Q: The target is the KH type-2 domain of the GTPase Era from Pseudomonas savastanoi pv. phaseolicola: VREKIMRQLGAELPYQITVEIEEFKQQGRTLHIHALILVERDGQKKIIIGDKGDRIKRIGSDARRDMELLFDSKVMLNLWVKVKG

The starting binder is a nanobody: QVQLVESGGGVVQTGDSLMLSCTVSGHTSNIKILGWFRQTPRKQREFVAAITSSGILLIYGNSVKGRFTVSRDNAKNMVYLRMNSLKPEDTAVYFCAVLWRPTSKLMEPEEWSYWGQGTQVTVSS

In silico complex, binder last:
Amino acid sequence: VREKIMRQLGAELPYQITVEIEEFKQQGRTLHIHALILVERDGQKKIIIGDKGDRIKRIGSDARRDMELLFDSKVMLNLWVKVKG
Amino acid sequence: QVQLVESGGGVVQTGDSLMLSCTVSGHTSNIKILGWFRQTPRKQREFVAAITSSGILLIYGNSVKGRFTVSRDNAKNMVYLRMNSLKPEDTAVYFCAVLWRPTSKLMEPEEWSYWGQGTQVTVSS
Repeated sequence: VREKIMRQLGAELPYQITVEIEEFKQQGRTLHIHALILVERDGQKKIIIGDKGDRIKRIGSDARRDMELLFDSKVMLNLWVKVKG
Repeated sequence: QVQLVESGGGVVQTGDSLMLSCTVSGHTSNIKILGWFRQTPRKQREFVAAITSSGILLIYGNSVKGRFTVSRDNAKNMVYLRMNSLKPEDTAVYFCAVLWRPTSKLMEPEEWSYWGQGTQVTVSS
């Protein structure tokens, strides 16, 4: 997940972003993950979301594939961005 | 081989905070996830929290969500567990552990590759 975010956003954000799992449940052959991208400022949130949500959709698609490798499972991923605060 | 040494345990009061540390040494390059489990007498080890080797992905057990924070310092090969708002139910031996291979069963203690000796945390009412 971090590496995908870094690839999309460059180096500006790599140490300011964490992803917290809100839900982690195996349902049949699919692992259901709700994940929250935590950023420190509203400007960072806007950058991650991108125009009309295009960037976060790309990040989510790439993150799901990385999670499938990390957890050795099919993943249904819901991804959100929140400012820590 | 990977070696894990926990520290920071002790006796505290309900509502207190405590931070545990875990020093990780040895062949650390293949570690996928680092985490914390806890065990009370007569019970299986319970998943507490995990953090990926990158430091970005955080996973918490339901009983500690919102109260505990896992973090790591890659430069020092350390993993931390900050425990806030401690309750008597948090009394346990806390173990640091590492996960070497991909798995979705990270809540299961038997999936974890290396374990520390544990540090006791006791929360008085």

Where do they meet?

A: Every structure and binding outcome here is computed, not measured. With each chain numbered sequentially, the binder's CDR2 pairs backbone to backbone with the target strand at Val19 and Ile21. CDR3 covers target Phe24 and the helix residues Leu70 and Phe71.

Q: The first trial makes G55S and I59L in the binder's CDR2, and P102R in CDR3. What happens?

A: Gly55 has no steady partner, Ile59 rests on target Ile21, and Pro102 grazes target Leu69, Leu70 and Asp72. The variant ranks far lower than the parent sequence, meaning the best design so far. It has no reliable pose, so contacts cannot say why.

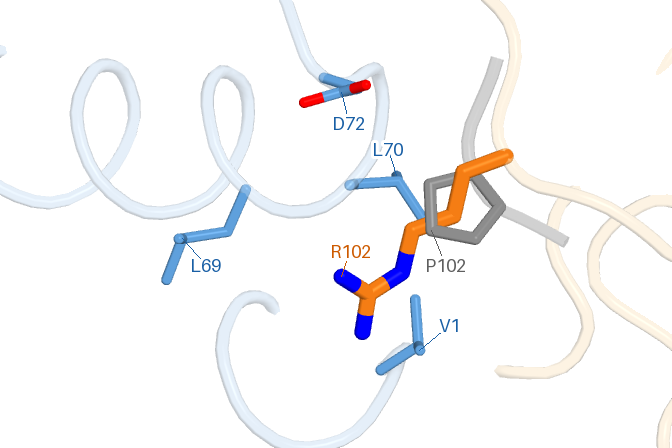
P102R beside target Leu69, Leu70 and Asp72, with the old side chain gray, the new one orange and target residues blue. Dashes in these pictures mark polar contacts in a single prediction; the discussion ignores those that don't recur across predictions.

Q: What about L58N, S104Y and L106V?

A: Leu58 pairs with the target strand. In CDR3, Ser104 hydrogen-bonds to target Gln26 and Phe71 and touches Leu31, while Leu106 lies against target Phe24 and Phe71. This comes out far behind, with no dependable pose to single out a cause.

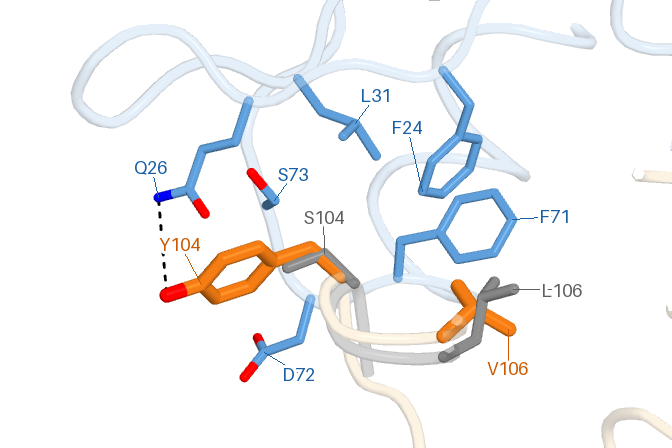
S104Y and L106V near target Phe24, Gln26 and Phe71.

Q: And I59M alone?

A: Replacing Ile59, which sits on target Ile21, ranks far lower. The binder cannot be placed confidently; perhaps, among these neighbours, flexible methionine substitutes poorly for a branched side chain.

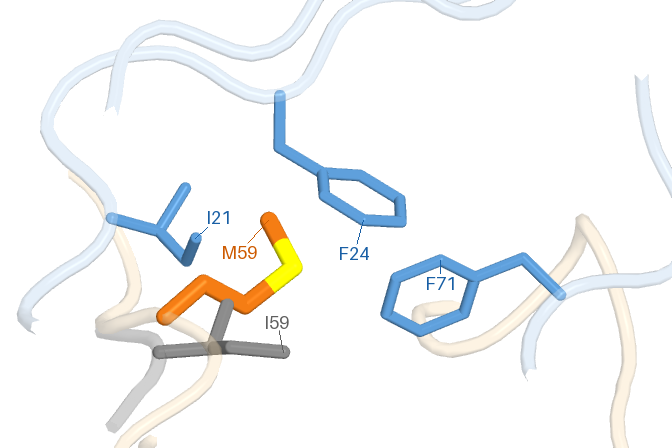
I59M laid onto the parent's pose, near target Ile21, Phe24 and Phe71.

Q: How does S104P fare?

A: Ser104 bonds to target Gln26 and the Phe71 backbone, and the change ranks lower. Proline touches target Gln26 and Ser73, but both bonds disappear, as does binder Thr103's backbone bond to target Leu70. Proline lacks a hydroxyl and a backbone NH, which probably costs it here.

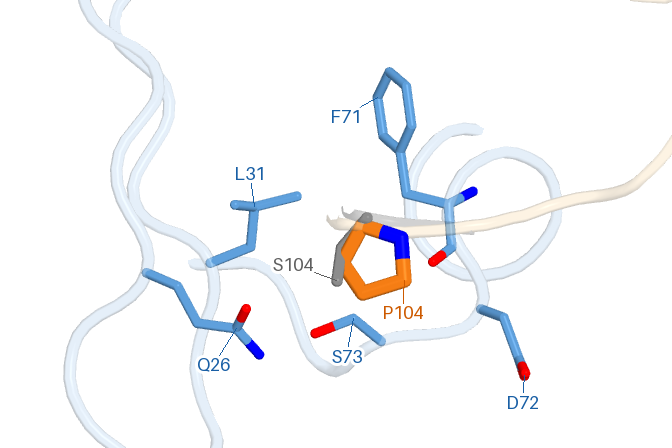
S104P among target Gln26, Phe71 and Ser73.

Q: What of I33N, T52S and L106P?

A: Ile33 in CDR1 leans on target Leu70, which Thr52 in CDR2 skims, and Leu106 meets the two target phenylalanines. The trio falls far behind in the prediction, leaving no trustworthy pose to interpret.

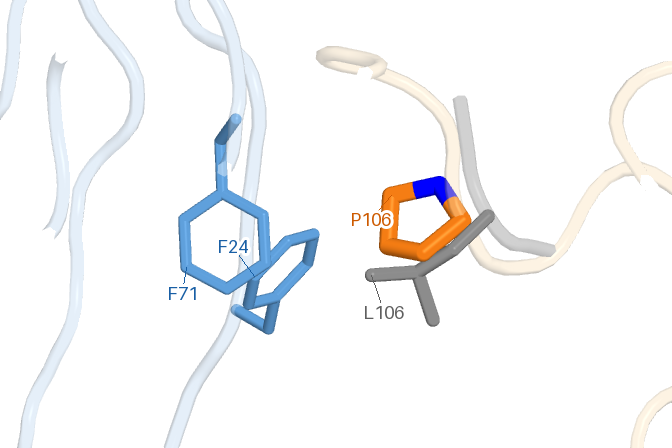
L106P laid onto the parent's pose, beside target Phe24 and Phe71.

Q: And T52M, I59L and T103H?

A: Thr52 brushes target Leu70, Thr103 in CDR3 bonds to its backbone, and Ile59 contacts target Ile21. The result ranks far lower, without a settled pose. I59L has now been in two losing sets, but never alone.

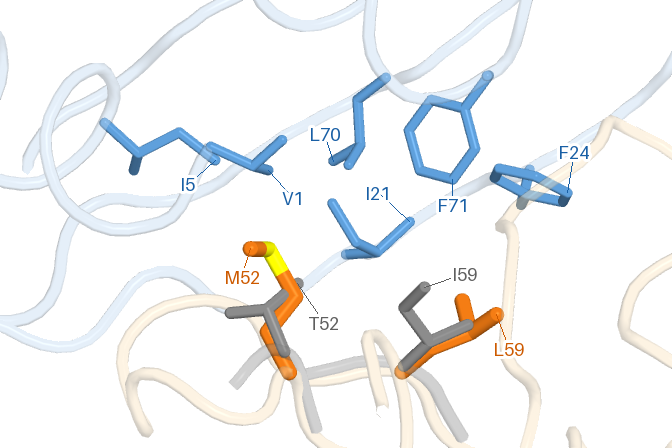
I59L and T52M near target Ile21, Leu70 and Phe71.

Q: What do I56R, S104L and L106A do?

A: Ile56 in CDR2 touches target Arg2, Thr18 and Val19, bonding to the Val19 backbone; Ser104 and Leu106 both meet target Phe71. The variant comes out far behind and lacks a clear placement. Losing hydrophobic surface at 56 and 106 may contribute.

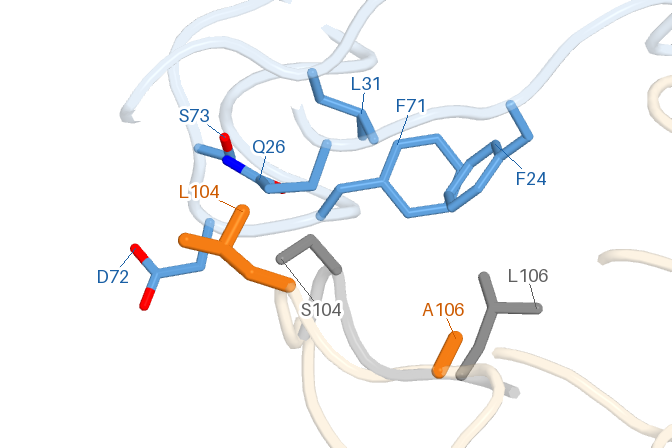
S104L and L106A laid onto the parent's pose, near target Phe24, Gln26 and Phe71.

Q: How about I56M, I59M and L106P?

A: Ile56 and Ile59 lie along the target strand, and Leu106 against the phenylalanines. This ranks higher and becomes the parent sequence. Met56 keeps the Val19 bond and now touches target Met6, Met59 reaches target Phe71 as well as Ile21, and Pro106 retains both rings. Binder Ser104 loses its bond to target Gln26. Since I59M alone fell far behind, its effect appears to depend on the accompanying changes.

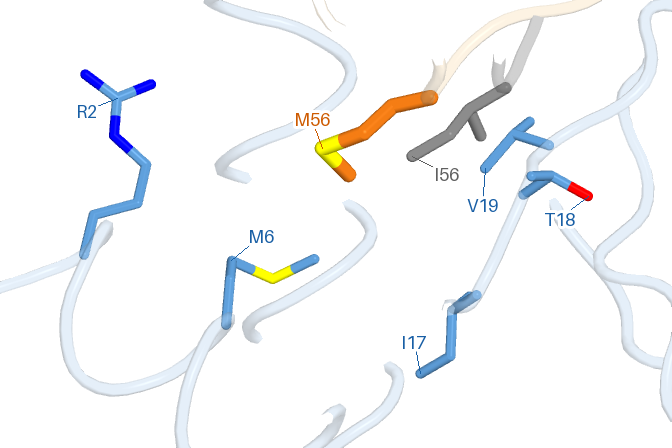
I56M near target Arg2, Met6, Thr18 and Val19.

Q: What follows from G55N, L57W and T103R?

A: Gly55 grazes target Thr18, Leu57 in CDR2 nestles among target Val19, Ile21 and Phe71, and Thr103 bonds to target Leu70. The set ranks far lower, with no reliable pose. Tryptophan may be too bulky, though nothing isolates it.

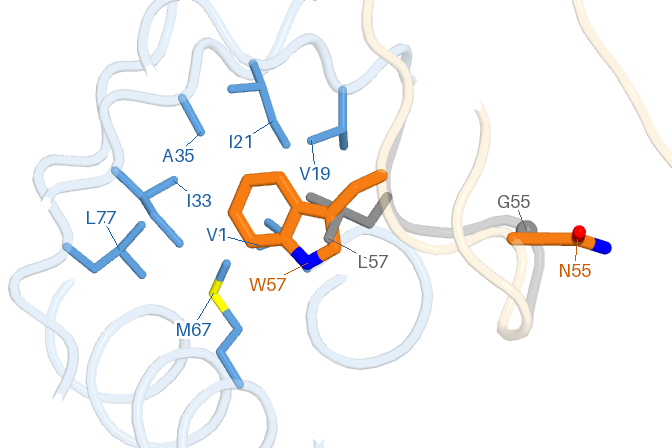
L57W and G55N near target Val19, Ile21 and Met67.

Q: And S53G, L57I and S104P?

A: Ser53 in CDR2 has no regular contact, Leu57 occupies that hydrophobic patch, and Ser104 bonds to the target Phe71 backbone. This lands far behind in the prediction, and its placement is too uncertain to explain the drop.

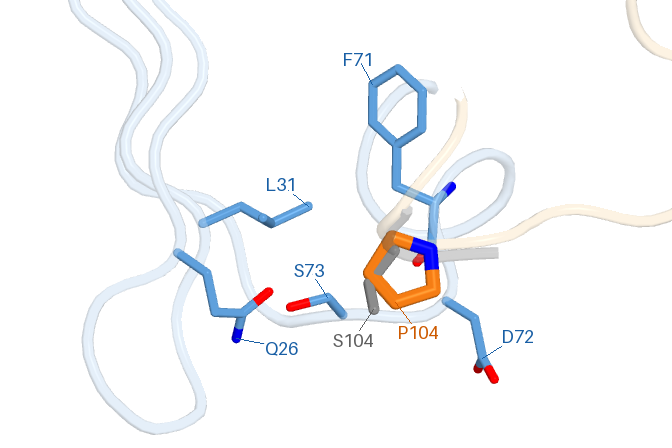
S104P laid onto the parent's pose, near target Gln26, Phe71 and Ser73.

Q: What does I33M do by itself?

A: Ile33 presses against target Leu70. The change comes out ahead and joins the parent sequence. Met33 only brushes Leu70, but binder Met59 gains contact with target Phe24, so the benefit may come from a small shift in seating.

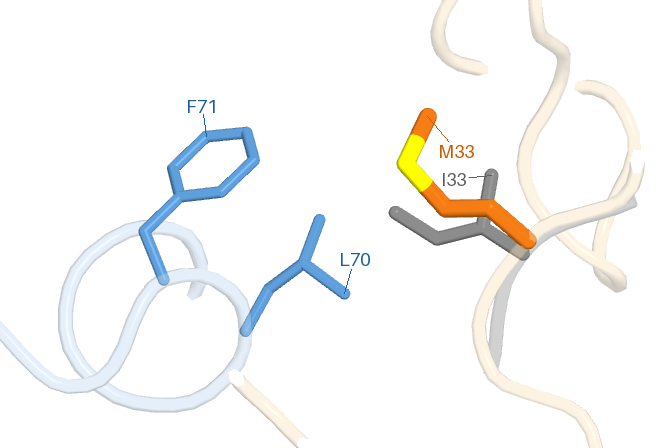
I33M beside target Leu70 and Phe71.

Q: How do T52S, L57I and S104P fare together?

A: Thr52 skims target Leu70, Leu57 contacts target Val19, Ile21 and Phe71, and Ser104 bonds to Phe71. The variant ranks higher, and all three changes carry forward. Ser52 still skims Leu70, Ile57 sits against target Ile21 and Met67, and Pro104 makes only glancing contacts.

Elsewhere, binder Ser54 gains a backbone hydrogen bond to target Gln16, and binder Pro102 settles onto target Asp72, possibly offsetting the lost bond. L57I and S104P fell far behind with S53G on the previous parent, so context again seems to matter.

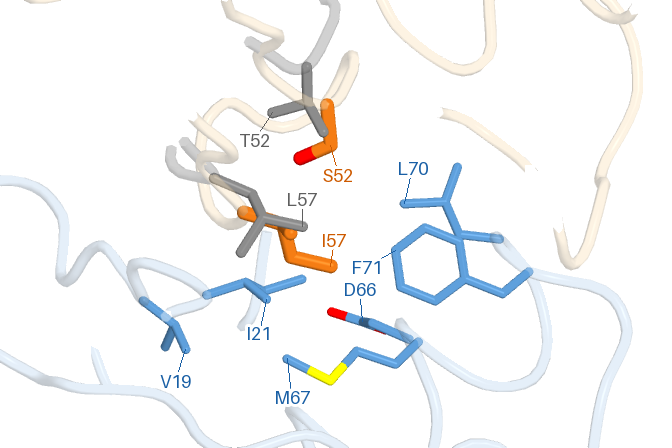
L57I and T52S near target Ile21, Met67 and Leu70.

Q: What about I57H, T103F and P104E?

A: Ile57 meets target Ile21 and Met67, Thr103 bonds to target Leu70, and Pro104 lies lightly around target Phe71. This ranks far lower, with no credible pose. Polar histidine in a hydrophobic patch, or glutamate near target Asp72, could be responsible.

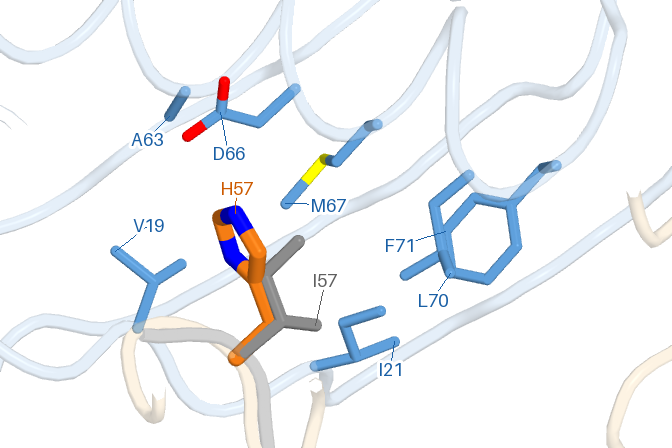
I57H laid onto the parent's pose, among target Val19, Ile21 and Met67.

Q: And S54R?

A: Ser54 in CDR2 bonds through its backbone to target Gln16. Arginine comes out behind. That bond survives, so the contacts leave the loss unexplained.

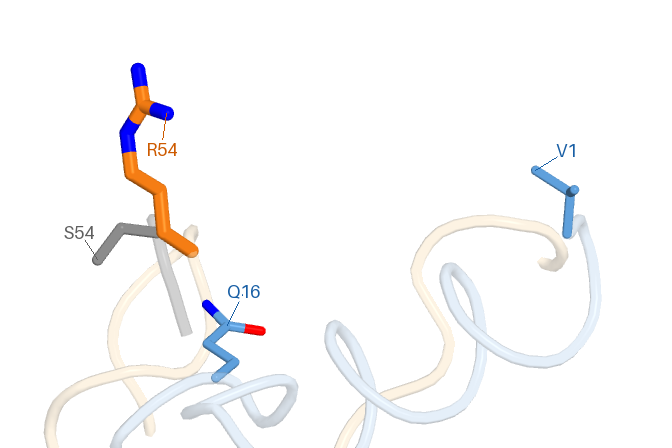
S54R near target Val1 and Gln16.

Q: What happens with S52T, G55N and P102I?

A: Ser52 grazes target Leu70, Gly55 brushes target Gln16 and Thr18, and Pro102 rests on target Leu70 and Asp72. The set ranks far lower. The new residues make similar contacts, but binder Met33 loses its packing on Leu70, and binder Ser54 and Thr103 lose their hydrogen bonds. Replacing glycine and proline may reshape the loops.

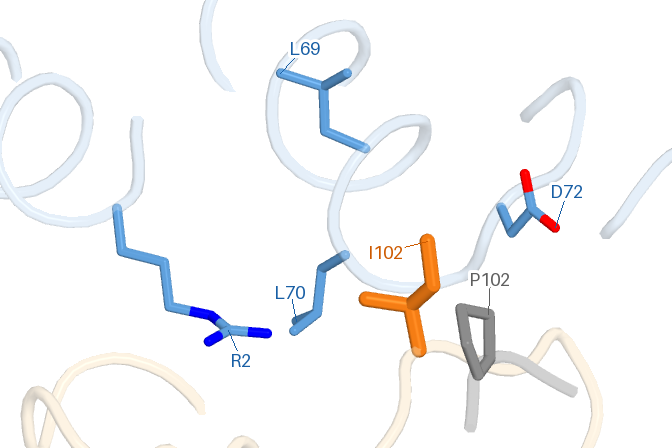
P102I beside target Leu69, Leu70 and Asp72.

Q: And T103E?

A: Thr103 bonds backbone to backbone with target Leu70. The change ranks lower. Glutamate keeps the bond, but its charge may be unwelcome near target Asp72.

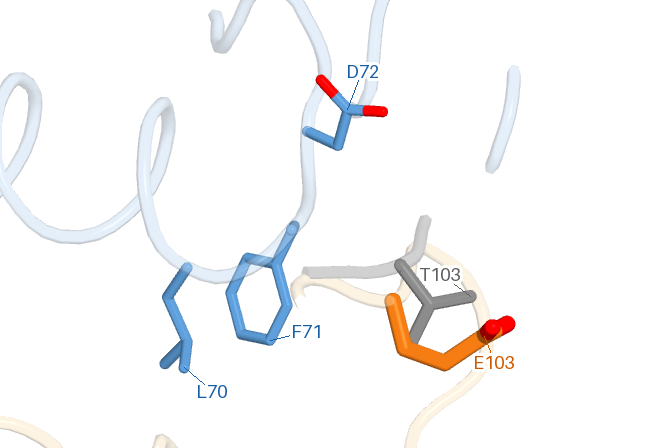
T103E near target Leu70, Phe71 and Asp72.

Q: Which design is best overall?

A: The one carrying I33M, T52S, I56M, L57I, I59M, S104P and L106P ranks far higher than the start, with a confidently predicted interface: QVQLVESGGGVVQTGDSLMLSCTVSGHTSNIKMLGWFRQTPRKQREFVAAISSSGMILMYGNSVKGRFTVSRDNAKNMVYLRMNSLKPEDTAVYFCAVLWRPTPKPMEPEEWSYWGQGTQVTVSS

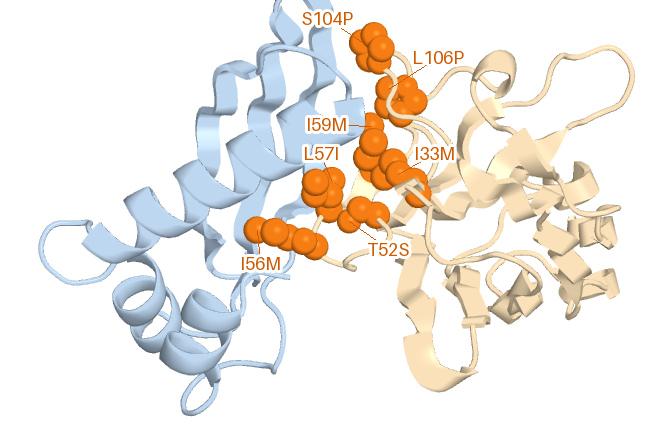
The whole final complex, with the target pale blue, the binder pale orange and side chains that differ from the start as orange spheres.

Q: What does this target want from a binder?

A: The predictions favor a CDR2 whose backbone at 56 and 58 pairs with target Val19 and Ile21. Around that pairing, binder Ser54 bonds to target Gln16, framework Tyr60 rests on target Glu20, and framework Lys65 bonds to the target Glu22 backbone.

They also favor medium-sized hydrophobic side chains: Met56 on target Ala63 in the final model, Ile57 on target Ile21 and Met67, Met59 on target Ile21, Phe24 and Phe71, and Met33 on target Leu70. In CDR3, Pro102 and Pro106 cover the helix end and the phenylalanines, while Thr103 holds the Leu70 backbone.

They disfavor arginine at 54 and glutamate at 103. Bulky or polar residues at 57 and replacements for Gly55 also look risky, though they appear only in combinations. Changes are best judged in context, since I59M and S104P each rank lower alone yet belong to the top design.